# Fitting a minibinder to the protease Prp

How can a small protein grip a surface on which oily side chains lie among hydroxyl groups and charges? Covering nonpolar atoms is generally favorable, but covering a polar group costs it its water, so the binder should offer a partner in return. Here the target is the ribosomal processing cysteine protease Prp from Proteinivorax, and the binder has 72 residues.

Target sequence: MIKVKILKDGKDFSGYVVKGHSRYADRGNDIVCAGASSLTQTTAITLEKKLNLNLNIEVDDEKGYLRVVYPNNLSPLLQESVNLITEHMLIGLKEIEKQYGQYILVNVIEN

Starting binder: SLIELLKDYFKDFFEDFKRIMRRARERGGLSDEQAKEPFEFIRRIGRRALERLRPHLGLDDDEFAELLAAFS

The predicted pose of the binder on its target:
Amino acid sequence: MIKVKILKDGKDFSGYVVKGHSRYADRGNDIVCAGASSLTQTTAITLEKKLNLNLNIEVDDEKGYLRVVYPNNLSPLLQESVNLITEHMLIGLKEIEKQYGQYILVNVIEN
Amino acid sequence: SLIELLKDYFKDFFEDFKRIMRRARERGGLSDEQAKEPFEFIRRIGRRALERLRPHLGLDDDEFAELLAAFS
């Protein structure tokens, strides 16, 4: 099962954590894994390369762990763009969870 | 601009998904159920996300239609 935690501080997204591997590896290293990987990887690439954010990225391949932490104190305009890109990722992951809930769990964690 | 950022994001997401699904199909990892039209599934996800975000985008009907066309 893939577990995604999307981190929020007030109204602003502050990062996300992805844990686990597809349990469907032999039959389904497939649309659930593909969708989740594409959304989470493209989000990080977009924030880093198109918005020039300095992301703190932690990877632990043995645990199937990815943690992306956004920088603090973004300008209001830049924070708005970050929020829109992250919101799209969240909505996309929720749509996958809606159809494949036994393979992926998506939660928003608020502080 | 915000519209161009979103277009680029959706384009990159869709291309990355196509690449991953191509590799999975080449390895024979898709089940019969999973061989349905996965690209329409991902397009639907993108369109639904964009529709839910529309109230926050400040786009008129023509601008929004142009953004939706990126999912065609």

All structures and outcomes here are computed, and none has been confirmed by experiment. Each mutant is made from the incumbent, the best design so far, and compared with it. Substitutions are always in the binder, whose first two helices face a largely helical site.

## 1. I20K

What happens when lysine replaces isoleucine in the first helix? Predicted binding is improved, and I20K enters the incumbent. The isoleucine rests against target A34 and S37; lysine keeps that contact and adds a hydrogen bond to target Q41. Its carbon chain probably stands in for the old hydrophobic side chain while its amine reaches a polar partner.

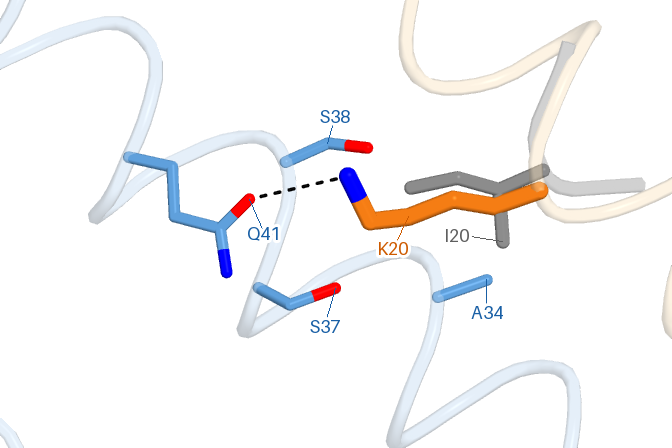
I20K with target A34, S37, S38 and Q41, showing the old side chain in gray, the new one in orange and the target's residues in blue. The close-ups each come from a single predicted structure, whose polar contacts are dashed; the text follows the consensus of the predictions, so the two can differ.

## 2. Y9H

How does histidine compare with tyrosine earlier in that helix? It comes out ahead in the prediction and is carried forward. Both rings lie against target T42, T46 and I85 and hydrogen-bond to target H88, but histidine exchanges the tyrosine's bond to T43 for one to T46. The smaller polar ring may fit better among these threonines.

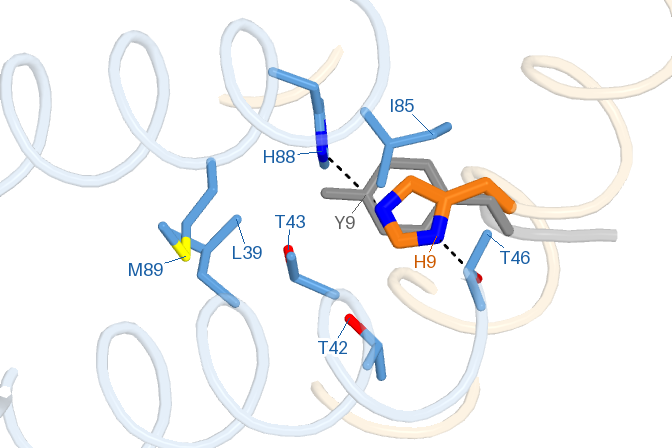
Y9H with target T42, T43, T46, I85 and H88.

## 3. L53K

What does lysine do in place of this second-helix leucine? Predicted affinity is lower, so the leucine stays. It touches target L84, E87, H88 and I91, whereas lysine reaches only E87 and I91 and forms no salt bridge with the glutamate. The likely cost is lost nonpolar packing with no charge pairing to repay it.

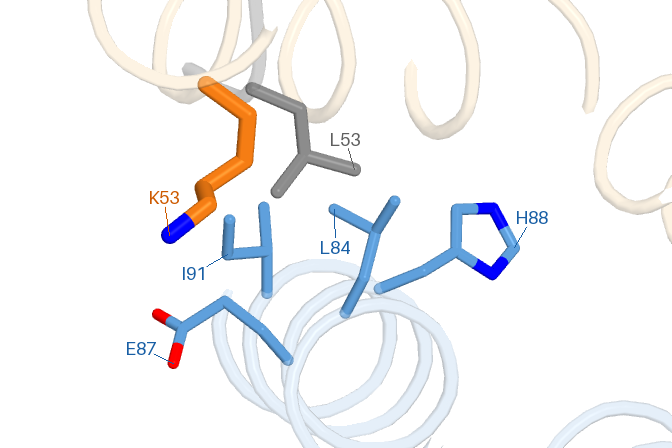
L53K with target L84, E87, H88 and I91.

## 4. L5K

And what of the same exchange near the start of the first helix? It is predicted to be harmful and is dropped. Leucine nestles against target L51, S81 and I85. Lysine gives these up for a hydrogen bond to the backbone of target K50, apparently a poor trade for covering a mostly hydrophobic patch.

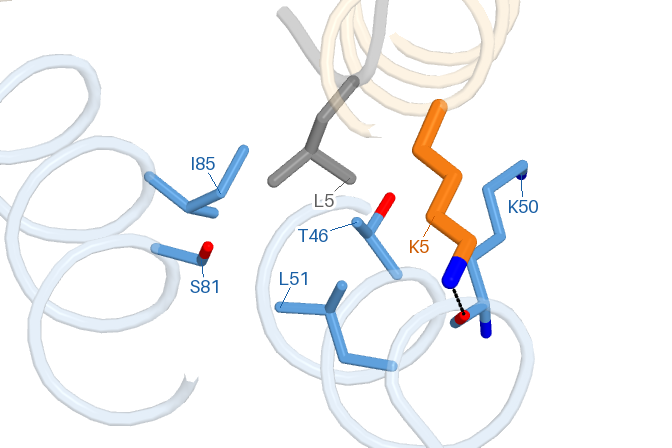
L5K with target K50, L51, S81 and I85.

## 5. F13V

How much does it matter if this first-helix phenylalanine shrinks to valine? Predicted binding is essentially unchanged, and the incumbent stands. Valine still meets target S38 and L39 and picks up T42, while the contact with target H88 and a backbone hydrogen bond involving S38 disappear. A smaller hydrophobic group seems sufficient here.

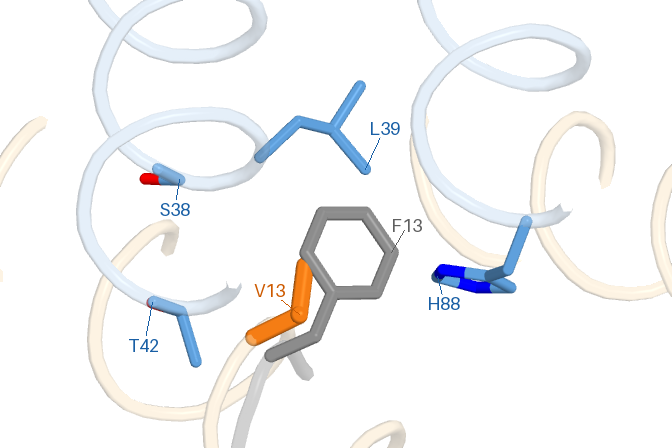
F13V with target S38, L39, T42 and H88.

## 6. L5M

What if position 5 in the first helix takes methionine? The substitution is predicted to be harmless, but it offers no gain and is not kept. Methionine loses the leucine's contact with target S81 yet still covers L51 and I85. Set beside L5K, this suggests that nonpolar character matters more here than exact shape.

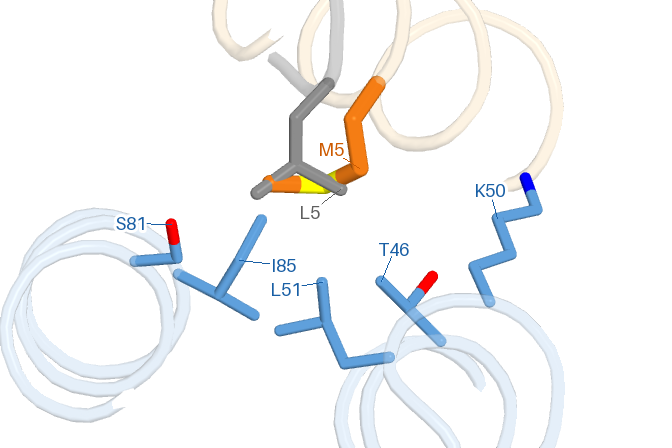
L5M with target L51, S81 and I85.

## 7. I45V

What follows from trimming a second-helix isoleucine by one carbon? The mutant comes out about level in the prediction, so isoleucine remains. The side chain's contact shifts from target I96 to G92. Both amino acids are branched and nonpolar, which probably lets either occupy this part of the target helix.

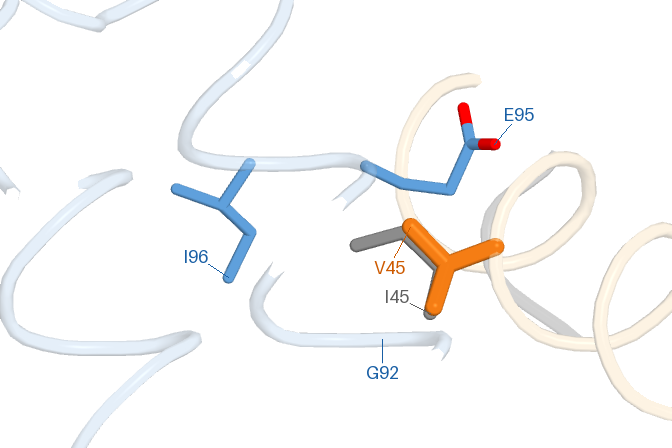
I45V with target G92, E95 and I96.

## 8. G46N+H56K

How does the second helix fare with a new asparagine and a new lysine? Predicted affinity is higher, and both join the incumbent. Neither original residue has a steady contact with the target. Now binder N46 hydrogen-bonds to target H88, which binder H9 releases, and binder K56 forms a salt bridge with target E87. Either new pairing could explain the gain, and this mutant cannot separate them.

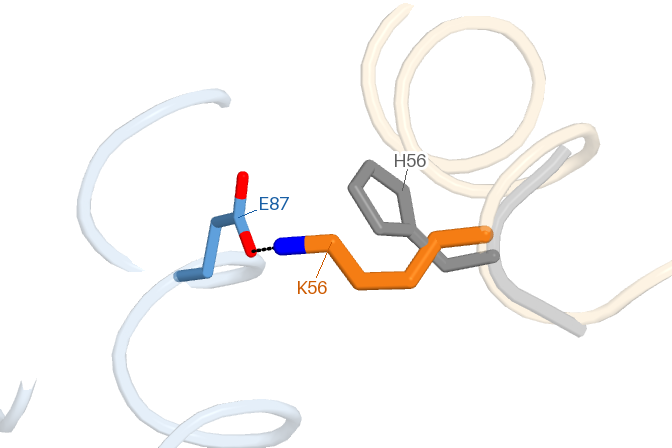
H56K with target E87.

## 9. R48Y+A49G

What is the effect of tyrosine and glycine at adjacent second-helix positions? Predicted binding is reduced, and neither is retained. Tyrosine lies against target I91 and E95 but cannot reproduce the arginine's salt bridge to E95. Glycine, lacking alanine's methyl group, only grazes target I91 and may also loosen the helix. The loss could come from either substitution or both.

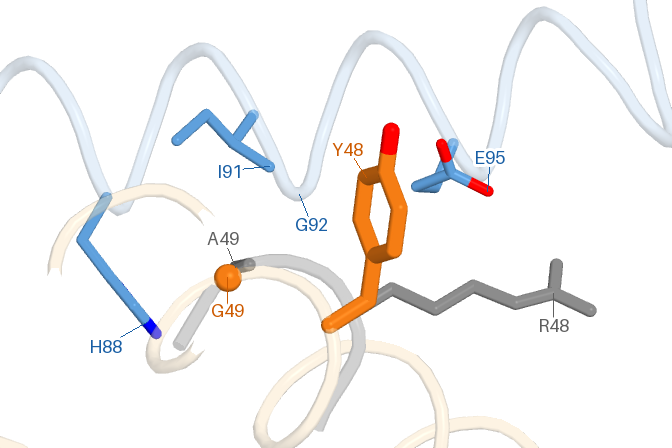
R48Y+A49G with target H88, I91, G92 and E95.

## 10. G29Y

What happens when a glycine in the loop between the helices becomes tyrosine? The mutant comes out behind in the prediction and is set aside. Glycine only brushes target R27 and D30, and the ring does no more than brush target R27. Elsewhere, salt bridges from binder R27 to target D30 and from binder K56 to target E87 vanish. The loop may depend on glycine's flexibility, though the contacts do not establish this.

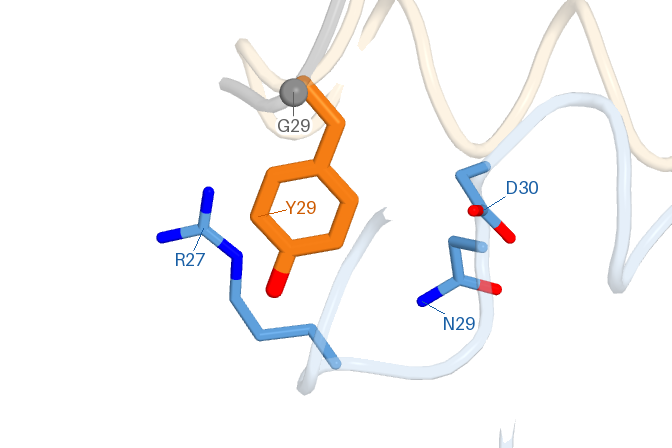
G29Y with target R27, N29 and D30.

## 11. A49V

How does valine compare with alanine at this second-helix position? Predicted affinity is lower, so alanine stays. Valine adds target H88 to the existing contact with I91. However, binder N46 loses its hydrogen bond to H88 as binder H9 regains one, and binder I45 parts from target G92 and E95. The extra bulk plausibly disturbs its neighbors' fit.

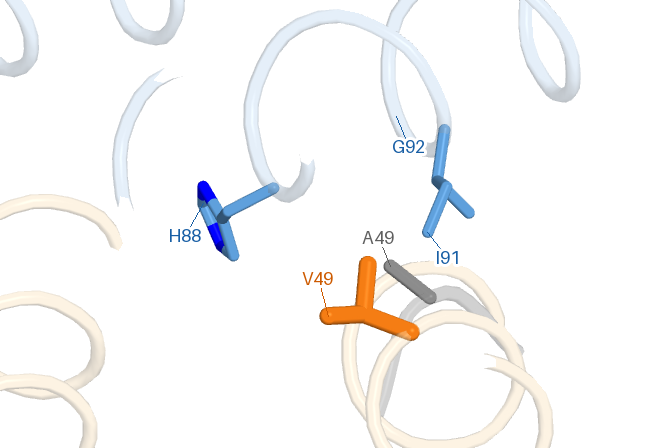
A49V with target H88, I91 and G92.

## 12. F10V

What does exchanging phenylalanine for valine do at position 10 of the first helix? Predicted binding is about the same, and the incumbent is kept. Either side chain touches target H88, and in the mutant binder L6 and A49 also reach it. This contact does not appear to require an aromatic ring.

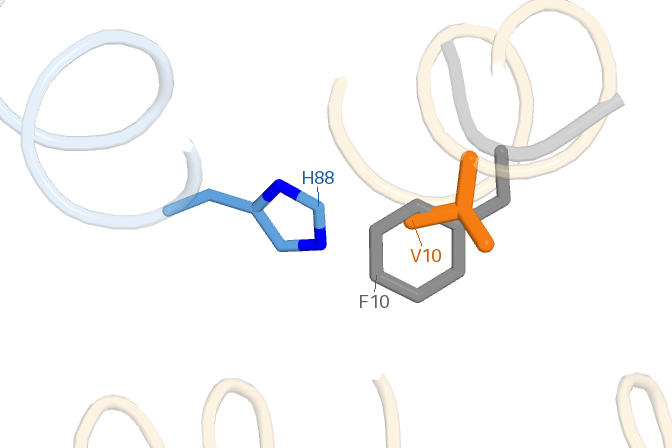
F10V with target H88.

## 13. F17W

What comes of enlarging a first-helix phenylalanine to tryptophan? It is predicted to be harmful and is not adopted. Both rings sit against target A34, G35 and S38, and the backbone hydrogen bond involving S38 persists. The contacts leave the result unexplained, although the larger ring may fit this surface less comfortably.

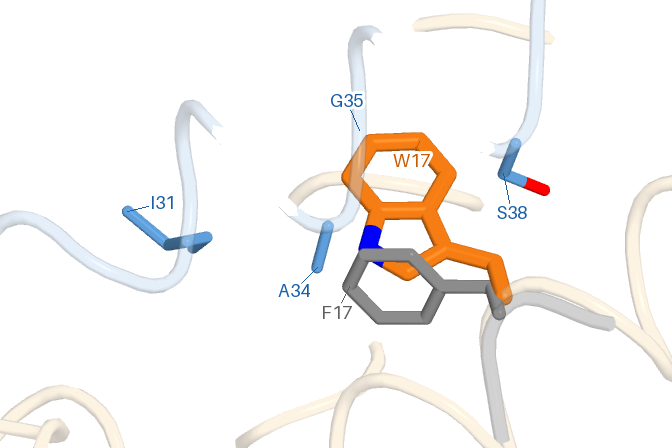
F17W with target I31, A34, G35 and S38.

## 14. I45Y

What about tyrosine at position 45 in the second helix? Predicted binding is reduced, and isoleucine is retained. Tyrosine keeps target G92 but leaves E95 and I96 for L39, H88 and I91, hydrogen-bonding to both the backbone and side chain of H88. Binder F13 and N46 lose their hold on that histidine. Since valine is tolerated, the large polar ring probably displaces interactions worth more than its own.

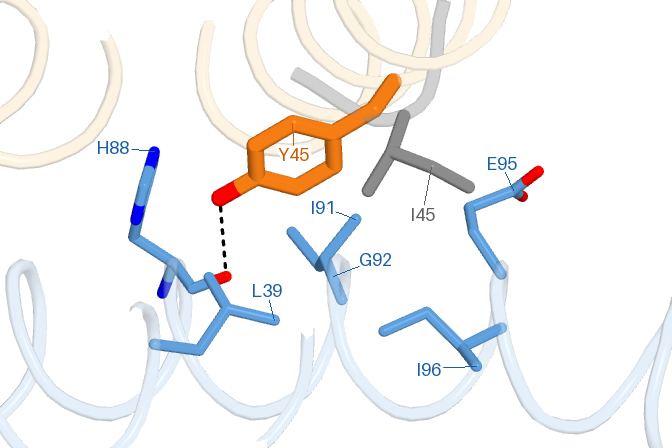
I45Y with target L39, H88, I91, G92, E95 and I96.

## 15. G28R+I42F

How do an arginine in the loop and a phenylalanine in the second helix fare together? The pair comes out behind in the prediction, and both are discarded. The original residues hardly reach the target. Arginine forms a salt bridge with target D30, and phenylalanine meets target G35 and I96. Yet binder R27 loses its own bridge to D30, and binder F17 and K20 lose packing against target S38. New contacts may simply be replacing old ones, and neither substitution can be singled out.

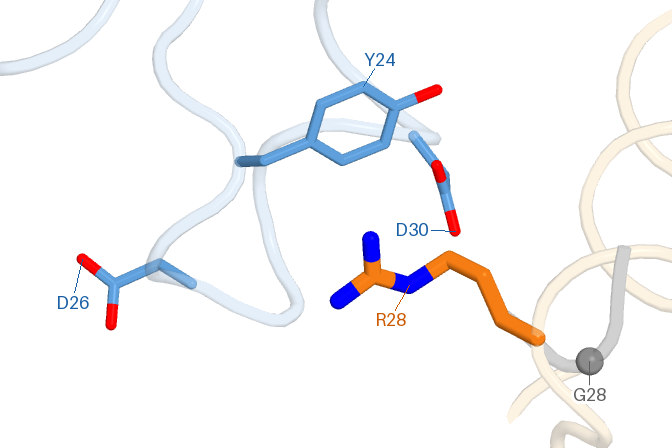
G28R with target Y24, D26 and D30.

## 16. I45V

What does valine at position 45 do now that the second helix carries N46 and K56? Predicted binding is again effectively unchanged, so the incumbent remains. Valine touches target G92, E95 and I96, just as isoleucine does. The repeat supports the inference that a compact branched side chain is enough.

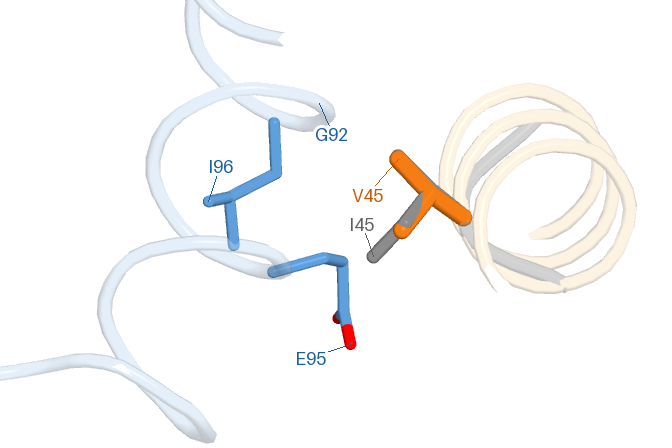
I45V with target G92, E95 and I96.

## 17. F41V

What happens when the second helix has valine in place of this phenylalanine? Predicted affinity is lower, and phenylalanine stays. Its ring spans target I31, I96, Q99 and Y100, while valine reaches only I31. Unlike positions 10 and 13, this one seems to need a large side chain to bridge separate parts of the target.

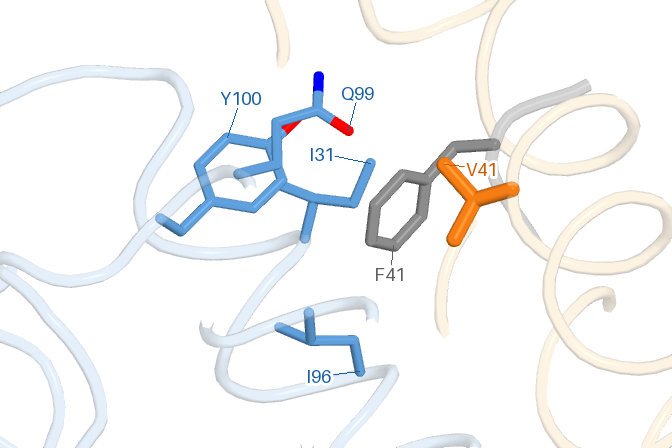
F41V with target I31, I96, Q99 and Y100.

## 18. D16N

What is the effect of turning a first-helix aspartate into its neutral amide? It is predicted to be harmless, though without a gain it is not carried forward. Asparagine still touches target S38 but loses the hydrogen bond to it and the contact with target T42. Neither that bond nor the negative charge appears essential.

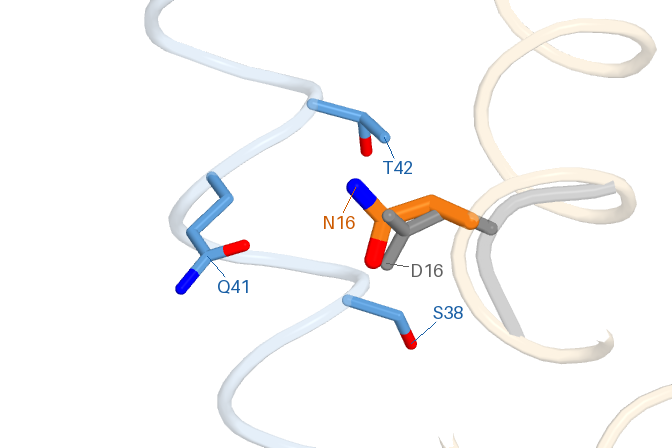
D16N with target S38, Q41 and T42.

## What this target wants

The best design overall is Y9H+I20K+G46N+H56K. It comes out far ahead of the start in the prediction, and its interface is modelled with confidence.

Final binder: SLIELLKDHFKDFFEDFKRKMRRARERGGLSDEQAKEPFEFIRRINRRALERLRPKLGLDDDEFAELLAAFS

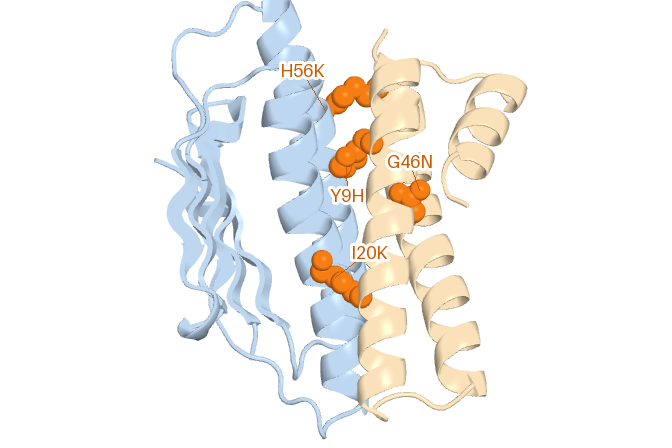
The final complex, with the target in pale blue, the binder in pale orange and side chains that differ from the start as orange spheres.

The predictions favor nonpolar anchors: leucine or methionine at binder position 5 against target L51 and I85, leucine at 53 against target L84 and I91, and phenylalanine at 41 across target I31, I96 and Y100. They also favor phenylalanine over tryptophan at 17, isoleucine or valine at 45, and alanine at 49. Positions 10 and 13 tolerate valine, and 16 tolerates asparagine.

Around these anchors, the predictions favor polar groups with a partner in reach: binder H9 with target T46, and binder K20 with target Q41. Binder N46 and K56, which meet target H88 and E87, are supported only as a pair. Binder R48 bridges to target E95, but its separate contribution is untested.

The predictions argue against lysine at binder positions 5 and 53, valine at 41, extra bulk at 17, 45 and 49, and tyrosine at loop position 29. A new contact is worth little if making it disrupts those already in place.